Student: How does a small helical binder grip a site where exposed hydrophobic side chains sit among aspartates and glutamates? Covering the greasy parts risks cutting the charges off from water.

Tutor: That is the problem here, on a pyridoxamine 5'-phosphate oxidase family protein. All the structures and binding effects we discuss are computational estimates, which experiments would have to confirm.

Student: The target sequence is: MDVSEEAKRNLRGVPMNESERDAFLREQGQGVLSLASDNDAYALPVSFGYDGGDLYFILLRFGEDSTKLDYAASTETATFSTFEYDDEHHWRSVNVRGSIERVPDDETDDVDDIMFDNAEFASLYPHGEPITDHPRYRLIPEETTGQKGQGHE

The starting binder is: MSEPEYLIILFQLAREARKGSAGIREKMVDVRRKYKEQAERGDEPARRFIQKLDKLIEALDEAQ

Here is the predicted structure of the unmutated complex.
Amino acid sequence: MDVSEEAKRNLRGVPMNESERDAFLREQGQGVLSLASDNDAYALPVSFGYDGGDLYFILLRFGEDSTKLDYAASTETATFSTFEYDDEHHWRSVNVRGSIERVPDDETDDVDDIMFDNAEFASLYPHGEPITDHPRYRLIPEETTGQKGQGHE
Amino acid sequence: MSEPEYLIILFQLAREARKGSAGIREKMVDVRRKYKEQAERGDEPARRFIQKLDKLIEALDEAQ
């Protein structure tokens, strides 16, 4: 086998099974939530919670900027992506595609408890920005895919 | 202090606990003491914060 063909084989990812995807989602605490409205994509970094089934988010509103909330309300199908990359042989990536909906106000304490198990950061925004809303959202998976580098456990 | 600001504090404390940060239990107790007076005066966001913080402390103690 020449070096070129070995390099190609070593760069191929392998699929994660369901247990591996579940474990990765439980240990990750951040990713990218991708929303869409009229073929117009909107993506934002988020912390999230995971209960073994659904994904949960708190979407903070700053001032009068409702952009992320408008997209969340308009999105028919959302995607959540999370990954880690150490090198071409040691990486993991999971994508979750499904519907997204606002969590009713009387269920928000349960969402917060779930998020305490996962969430990686408190905030990615400047100190002192006025927070004017903090609705919780749920992503209900319709398709979950995962891949990893061949060197990864 | 507003409810989302309390949540930000809880997320930070929960993360530190998961990572095993040194002195995290003492930090949680100190934070609890700082906001206890507001909760006792009937500030509902502070009251809910104390309830959630107590859950985190209990979970930390059970994990030892």
């Amino acid at each position: 086998m020449d070096v070129s063909e070995e390099a190609k084989r070593n760069l191929r990812g392998v699929p994660m099974n369901e247990s591996e995807r579940d474990a990765f989602l439980r240990e990750q605490g951040q990713g990218v939530l991708s929303l869409a409205s009229d073929n117009d994509a909107y993506a934002l970094p988020v912390s999230f919670g995971y209960d073994g089934g659904d994904l949960y988010f708190i979407l903070l509103r700053f001032g009068e900027d409702s952009t992320k909330l408008d997209y969340a309300a308009s999105t028919e199908t959302a995607t959540f992506s999370t990954f880690e990359y150490d090198d071409e042989h040691h990486w993991r990536s999971v994508n979750v595609r499904g519907s997204i909906e606002r969590v009713p106000d009387d269920e928000t304490d349960d969402v917060d408890d779930i998020m305490f198990d996962n969430a990686e950061f408190a905030s990615l925004y400047p100190h002192g920005e006025p927070i004017t809303d903090h609705p919780r959202y749920r992503l209900i998976p319709e398709e979950t895919t995962g891949q990893k580098g061949q060197g990864h456990e | 202090m507003s409810e989302p600001e309390y949540l930000i504090i809880l997320f930070q404390l929960a993360r530190e606990a998961r990572k095993g940060s040194a002195g995290i239990r003492e930090k949680m107790v100190d934070v609890r003491r700082k906001y206890k007076e507001q909760a006792e005066r009937g500030d509902e966001p502070a009251r809910r914060f104390i309830q959630k913080l107590d859950k985190l402390i209990e979970a930390l103690d059970e994990a030892q």

Where do they meet?

Tutor: The binder's first helix lays P4, L7, I8, L10, F11 and A14 against the target, mostly around its helical F116 and loop residues A122, I131 and H134. Further along, binder R15 and K19 pair with target E120, and R18 hydrogen-bonds to the target backbone from F116 to A119. The binder's third helix brings L56 to F116, and R48, K52 and K55 to the target's acidic D109, D112 and D113.

Student: What do K52M and K55R do in the third helix?

Tutor: This variant scores below the start. Methionine still touches target F116 but gives up lysine's salt bridges to D109 and D112, while R55 keeps the pairing with D113. Binder F11 also loses target A119. Removing a positive charge beside the aspartates is a plausible cost.

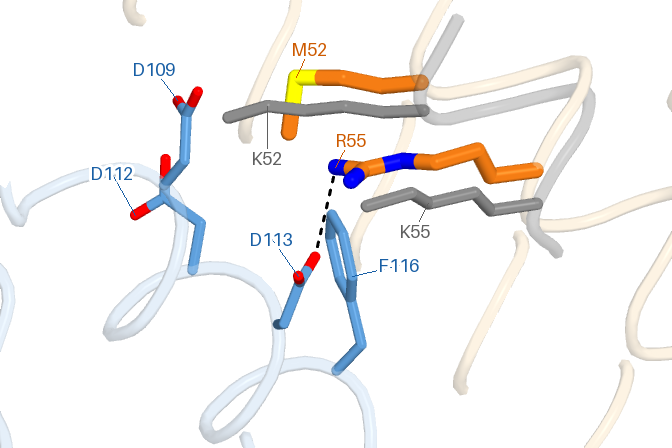
K52M and K55R beside target D109, D112, D113 and F116, with old side chains gray, new ones orange and target residues blue. Dashes in these pictures mark polar contacts in a single prediction; the description keeps to bonds found in a majority of the models.

Student: And I8L with F11L, in the first helix?

Tutor: The modelled interface improves, making this the best design so far. L8 keeps target A122 and adds L60 and S123. The smaller L11 retains target M115, F116 and A122 but lets go of I58 and A119. Leucines may fit this hydrophobic patch more comfortably, though the swaps come together.

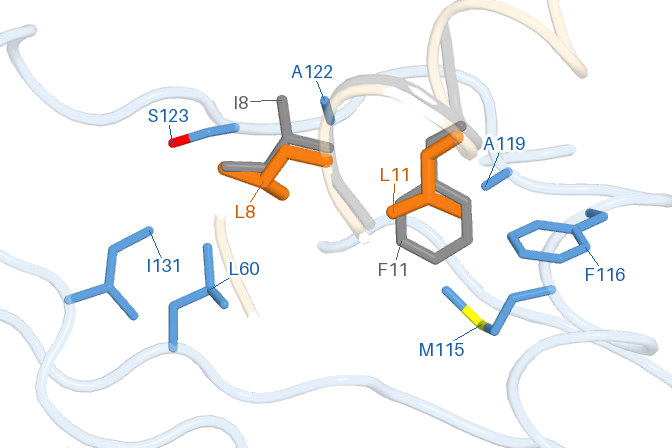
F11L and I8L near target L60, M115, F116, A122 and S123.

Student: Keeping both leucines, what about K52Q and L56I?

Tutor: That scores below the best design so far. Neutral Q52 leans on target F116 and forfeits the salt bridge to D109, which binder R48 picks up. I56 meets F116 as leucine does. Again, the missing charge at 52 may matter.

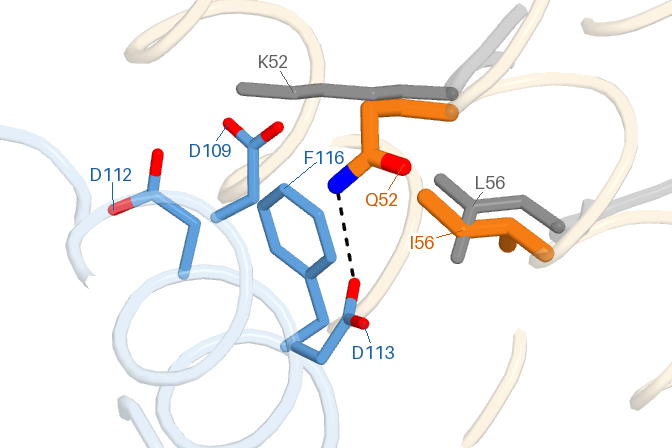
K52Q and L56I with target D109, D112, D113 and F116.

Student: How do L10M and R18Y fare?

Tutor: The modelled interface deteriorates sharply, with no reliable placement of the binder. Before the swaps, L10 rests on target F116 and R18 bonds to the backbone where that target helix ends. Arginine can donate hydrogen bonds to several carbonyls at once, which tyrosine cannot imitate.

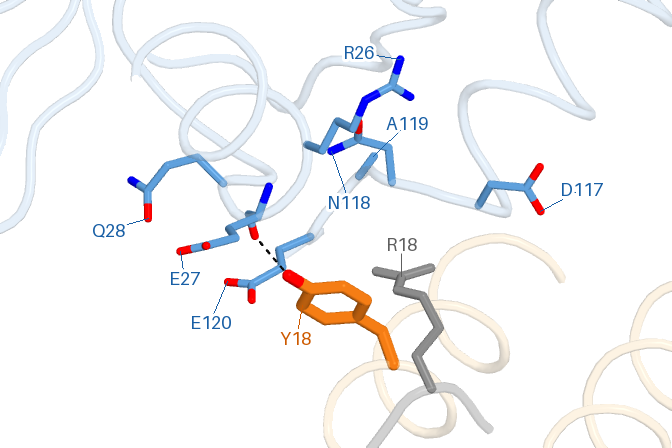
R18Y near target D117, N118, A119 and E120.

Student: Suppose we make L7S and K52Y.

Tutor: The variant scores far below the best design so far, and its position on the target is uncertain. L7 normally nestles among target I58, D112 and F116, a space serine is probably too small and polar to fill. Tyrosine also removes the charge that pairs K52 with target D109.

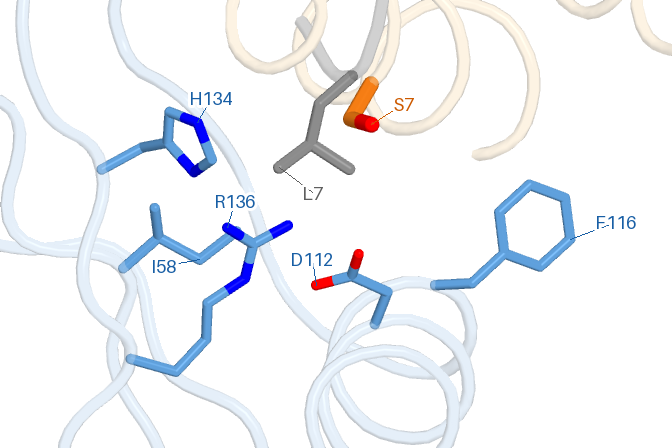
L7S among target I58, D112 and F116.

Student: What happens with P4N and R15K?

Tutor: A large deterioration, leaving no trustworthy binding arrangement. P4 ordinarily sits against target I131 and H134, while R15 engages both the side chain and backbone of target E120. Asparagine is more polar than proline, and lysine keeps the charge without arginine's broad hydrogen-bonding group. Either could be responsible.

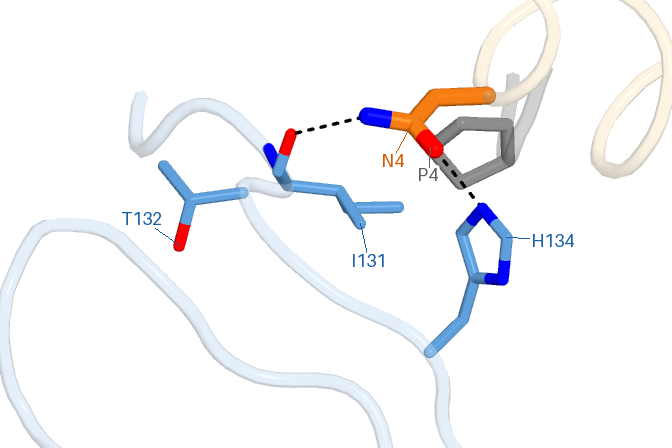
P4N beside target I131, T132 and H134.

Student: And P4K together with R18L?

Tutor: This pair scores far below the best design so far, without a dependable pose. Lysine puts a charge where proline meets target I131, and leucine's side chain can make none of R18's hydrogen bonds.

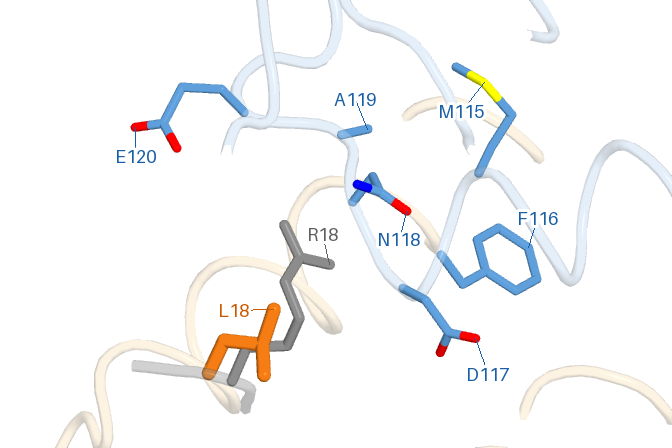
R18L near target F116 through E120, with the variant laid onto the earlier design's pose.

Student: What about L11F, with R25E in the second helix?

Tutor: The modelled interface deteriorates. F11 reaches target I58 but loses A122. Meanwhile binder L8 loses target L60 and A122, and R15 drops its bond to the E120 backbone. Position 25 makes no consistent contact with either residue, so I suspect the bulky ring unsettles its neighbours.

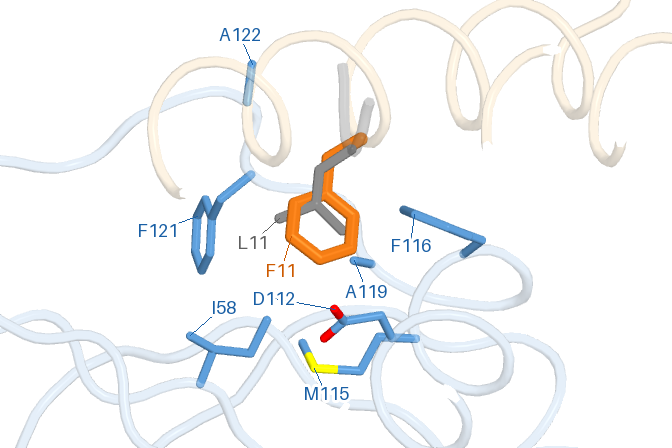
L11F among target I58, M115, F116 and A122.

Student: How does the first helix take E5A and L8P?

Tutor: The variant scores far below the best design so far and has no convincing docked position. E5 only grazes target I131, whereas L8 contacts L60, A122 and S123. Proline removes that leucine and, lacking a backbone NH, probably distorts the helix.

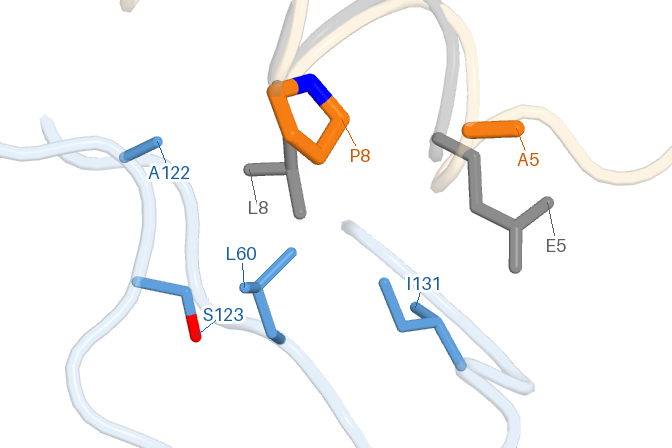
L8P and E5A near target L60, A122, S123 and I131, with the variant overlaid on the earlier design's pose.

Student: Then E3L and R18V?

Tutor: The modelled interface deteriorates badly, and no pose is credible. E3 merely brushes target H134, so R18 seems the greater loss. Valine is short and nonpolar, with nothing to offer the target's backbone carbonyls.

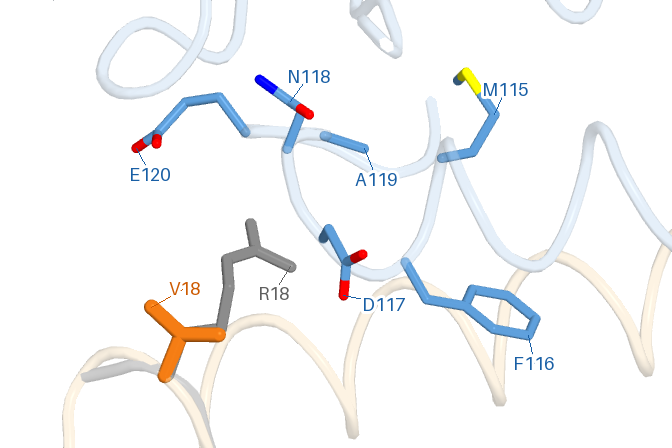
R18V near target F116 through E120, with the variant superimposed on the earlier design's pose.

Student: What comes of E5F and L7M?

Tutor: They score far below the best design so far, with the binder's placement unresolved. Methionine stays hydrophobic but lacks the branched shape that L7 presents to target I58 and F116. Phenylalanine adds bulk at the rim near target I131. The contacts don't explain so large a drop.

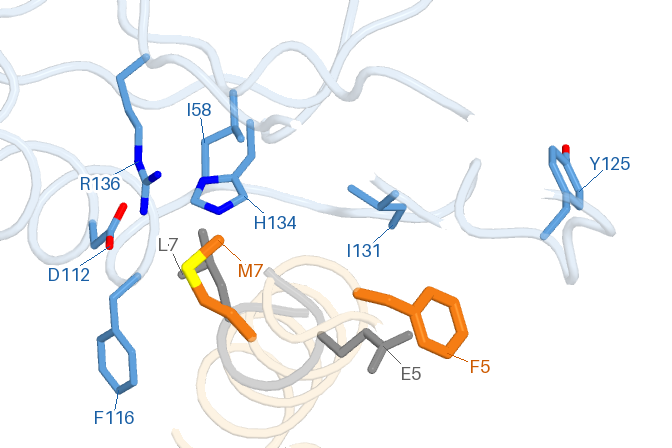
L7M and E5F near target I58, F116, I131 and H134.

Student: And P4S with L7R?

Tutor: The deterioration is severe, with no reliable pose to inspect. Arginine might seem to suit target D112, but position 7 also faces hydrophobic I58 and F116, where a charge is probably costly to bury. Serine also removes the proline ring beside target I131.

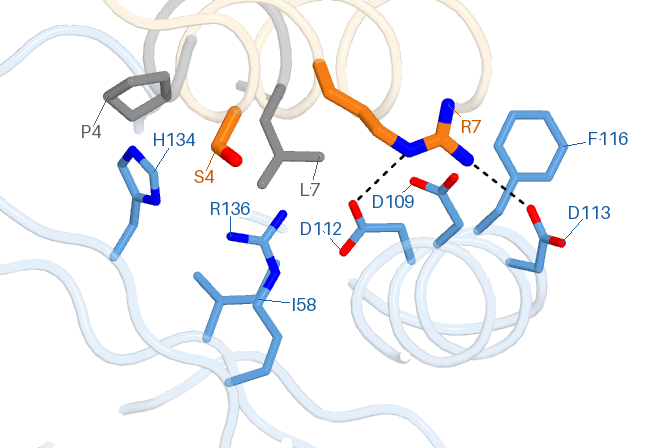
L7R and P4S near target I58, D112, F116 and H134.

Student: What do A14V and K19M give?

Tutor: A variant that scores far below the best design so far and cannot be placed with confidence. A14 lies against target F116, where valine's branches may not fit. K19 has only a marginal contact with target E120 here, though losing its charge could contribute.

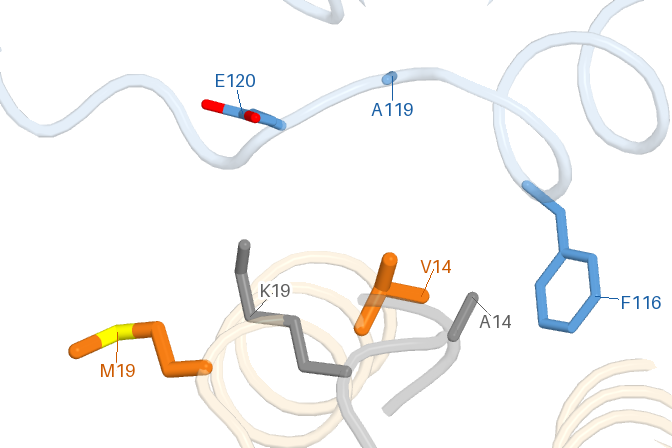
A14V and K19M beside target F116, A119 and E120.

Student: How about R18W and K52Y?

Tutor: The modelled interface deteriorates greatly, and the binding geometry is uncertain. Aromatic rings replace both R18's network of backbone hydrogen bonds and K52's salt bridge to target D109. Losing two positive charges presumably suits this acidic surface poorly.

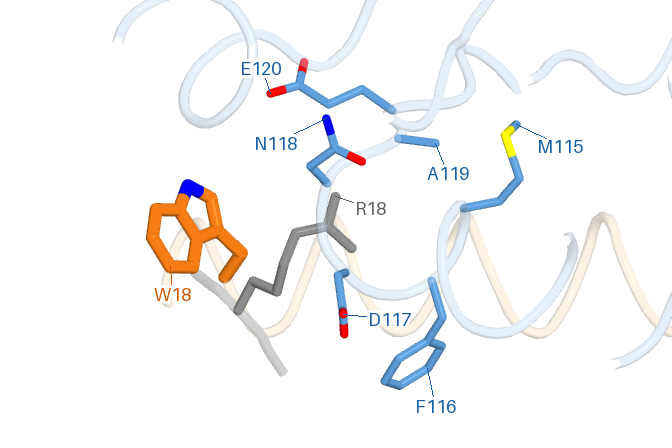
R18W beside target F116, D117, N118 and A119.

Student: What if L11F comes with K19S?

Tutor: It scores below the best design so far. F11 again trades target A122 for I58, and S19 loses lysine's faint touch on E120. Binder L8 loses target L60, and R15 loses both its backbone bond and its salt bridge to E120. Similar losses in both L11F variants suggest that the ring is the cause.

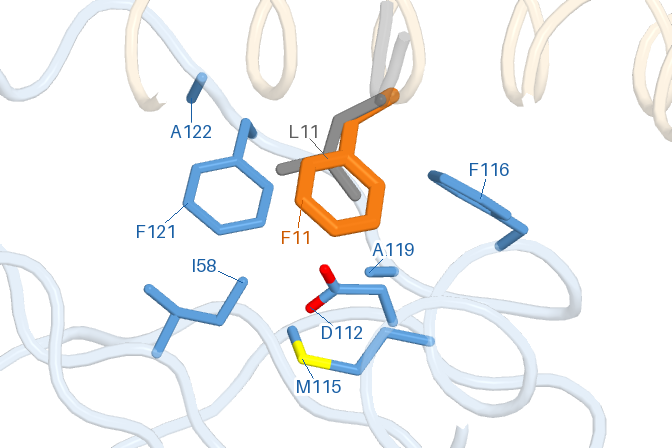
L11F with target I58, M115, F116 and A122.

Student: And R48H with A59K, in the third helix?

Tutor: This variant scores above the best design so far and takes its place. Neither R48 nor A59 holds a consistent contact beforehand. Now H48 hydrogen-bonds to target D109, K59 forms a salt bridge with target D117, and binder K52 gains a bond to the D109 backbone. The helix seems to be secured at both ends of the acidic stretch, though neither swap can claim the gain alone.

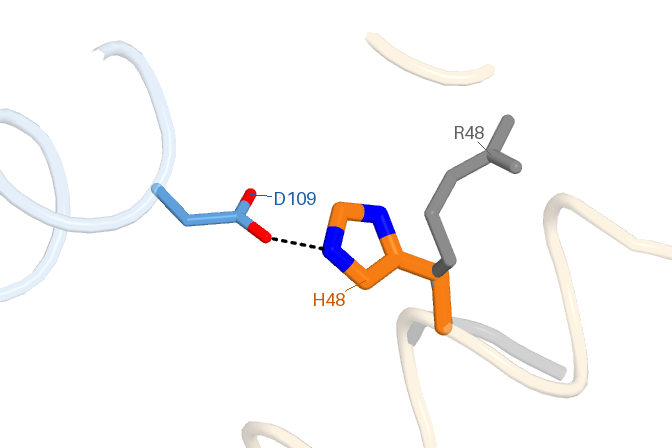
R48H beside target D109.

Student: Carrying those forward, what do P4I and R15Y do?

Tutor: The modelled interface deteriorates. I4 keeps proline's contacts with target I131 and H134. Y15 still touches target E120, but without the salt bridge or backbone bond. Binder K19 also loses its E120 pairing, and L8 and L11 lose target A122, suggesting a looser hold on that loop.

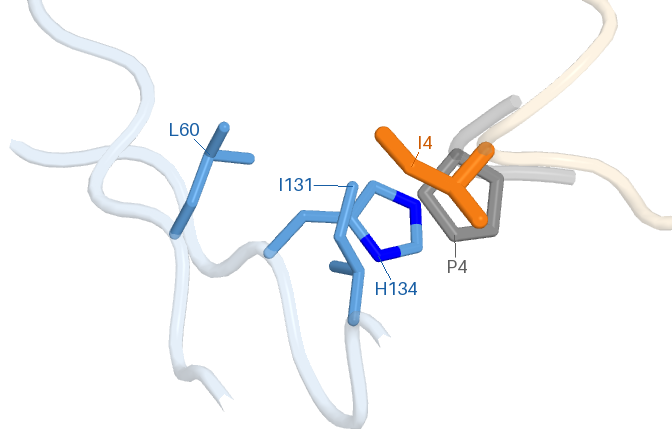
P4I near target L60, I131 and H134.

Student: And P4S with R18F?

Tutor: That scores far below the best design so far, and the binder shifts. S4 hydrogen-bonds to target H134 but leaves I131, while F18 lies against A119 and E120 without arginine's backbone bonds. Binder L7 abandons target I58, D112 and F116 for H134, and L11 picks up L60 and F121. The shift fits the idea that R18 holds the helix in register.

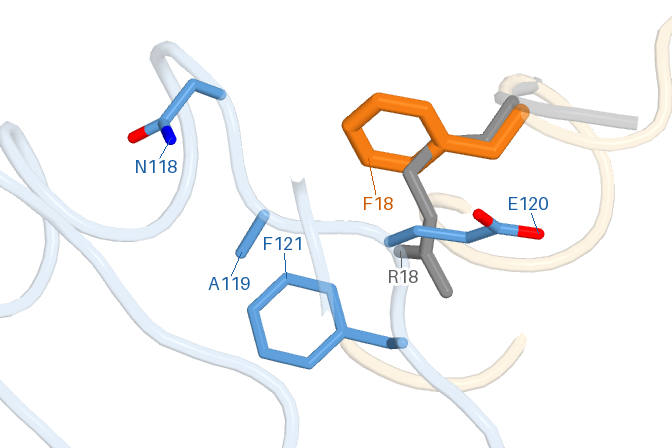
R18F near target N118, A119, E120 and F121, with the old binder laid onto the new pose.

Student: Which design comes out best overall?

Tutor: The one carrying I8L, F11L, R48H and A59K. It scores far above the start, with a confidently predicted interface: MSEPEYLLILLQLAREARKGSAGIREKMVDVRRKYKEQAERGDEPARHFIQKLDKLIEKLDEAQ

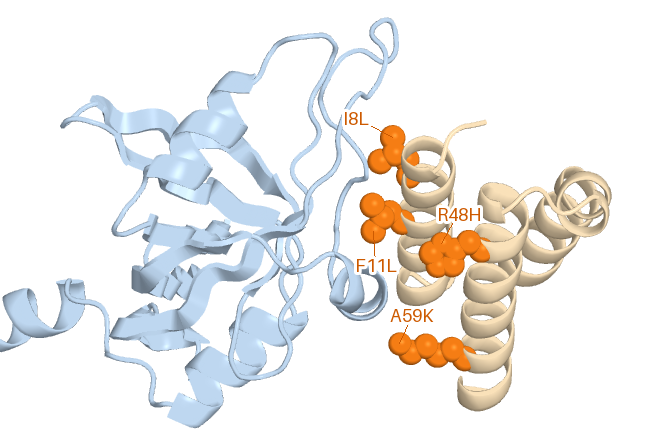
The final complex, with the target pale blue, the binder pale orange and side chains that differ from the start as orange spheres.

Student: So what does this target want from a binder?

Tutor: The predictions favor a snug hydrophobic centre, with binder L7, L10, L11, A14 and L56 around target F116, L8 at A122, and P4 at I131 and H134. Around it they favor hydrogen-bond donors and positive charges: R18 at the backbone where the target helix ends, R15 and K19 at E120, H48 at D109, K52 among D109, D112 and D113, and K59 at D117.

They disfavor an aromatic ring at 11, proline at 8, extra bulk at 14, replacing L7 or R15, and removing the charge at 52. Every variant lacking R18 scores far below its parent. Since all swaps come in pairs, these individual preferences remain inferences, but together they favor compact nonpolar side chains in the middle and a polar partner for the acids and backbone carbonyls around the edge.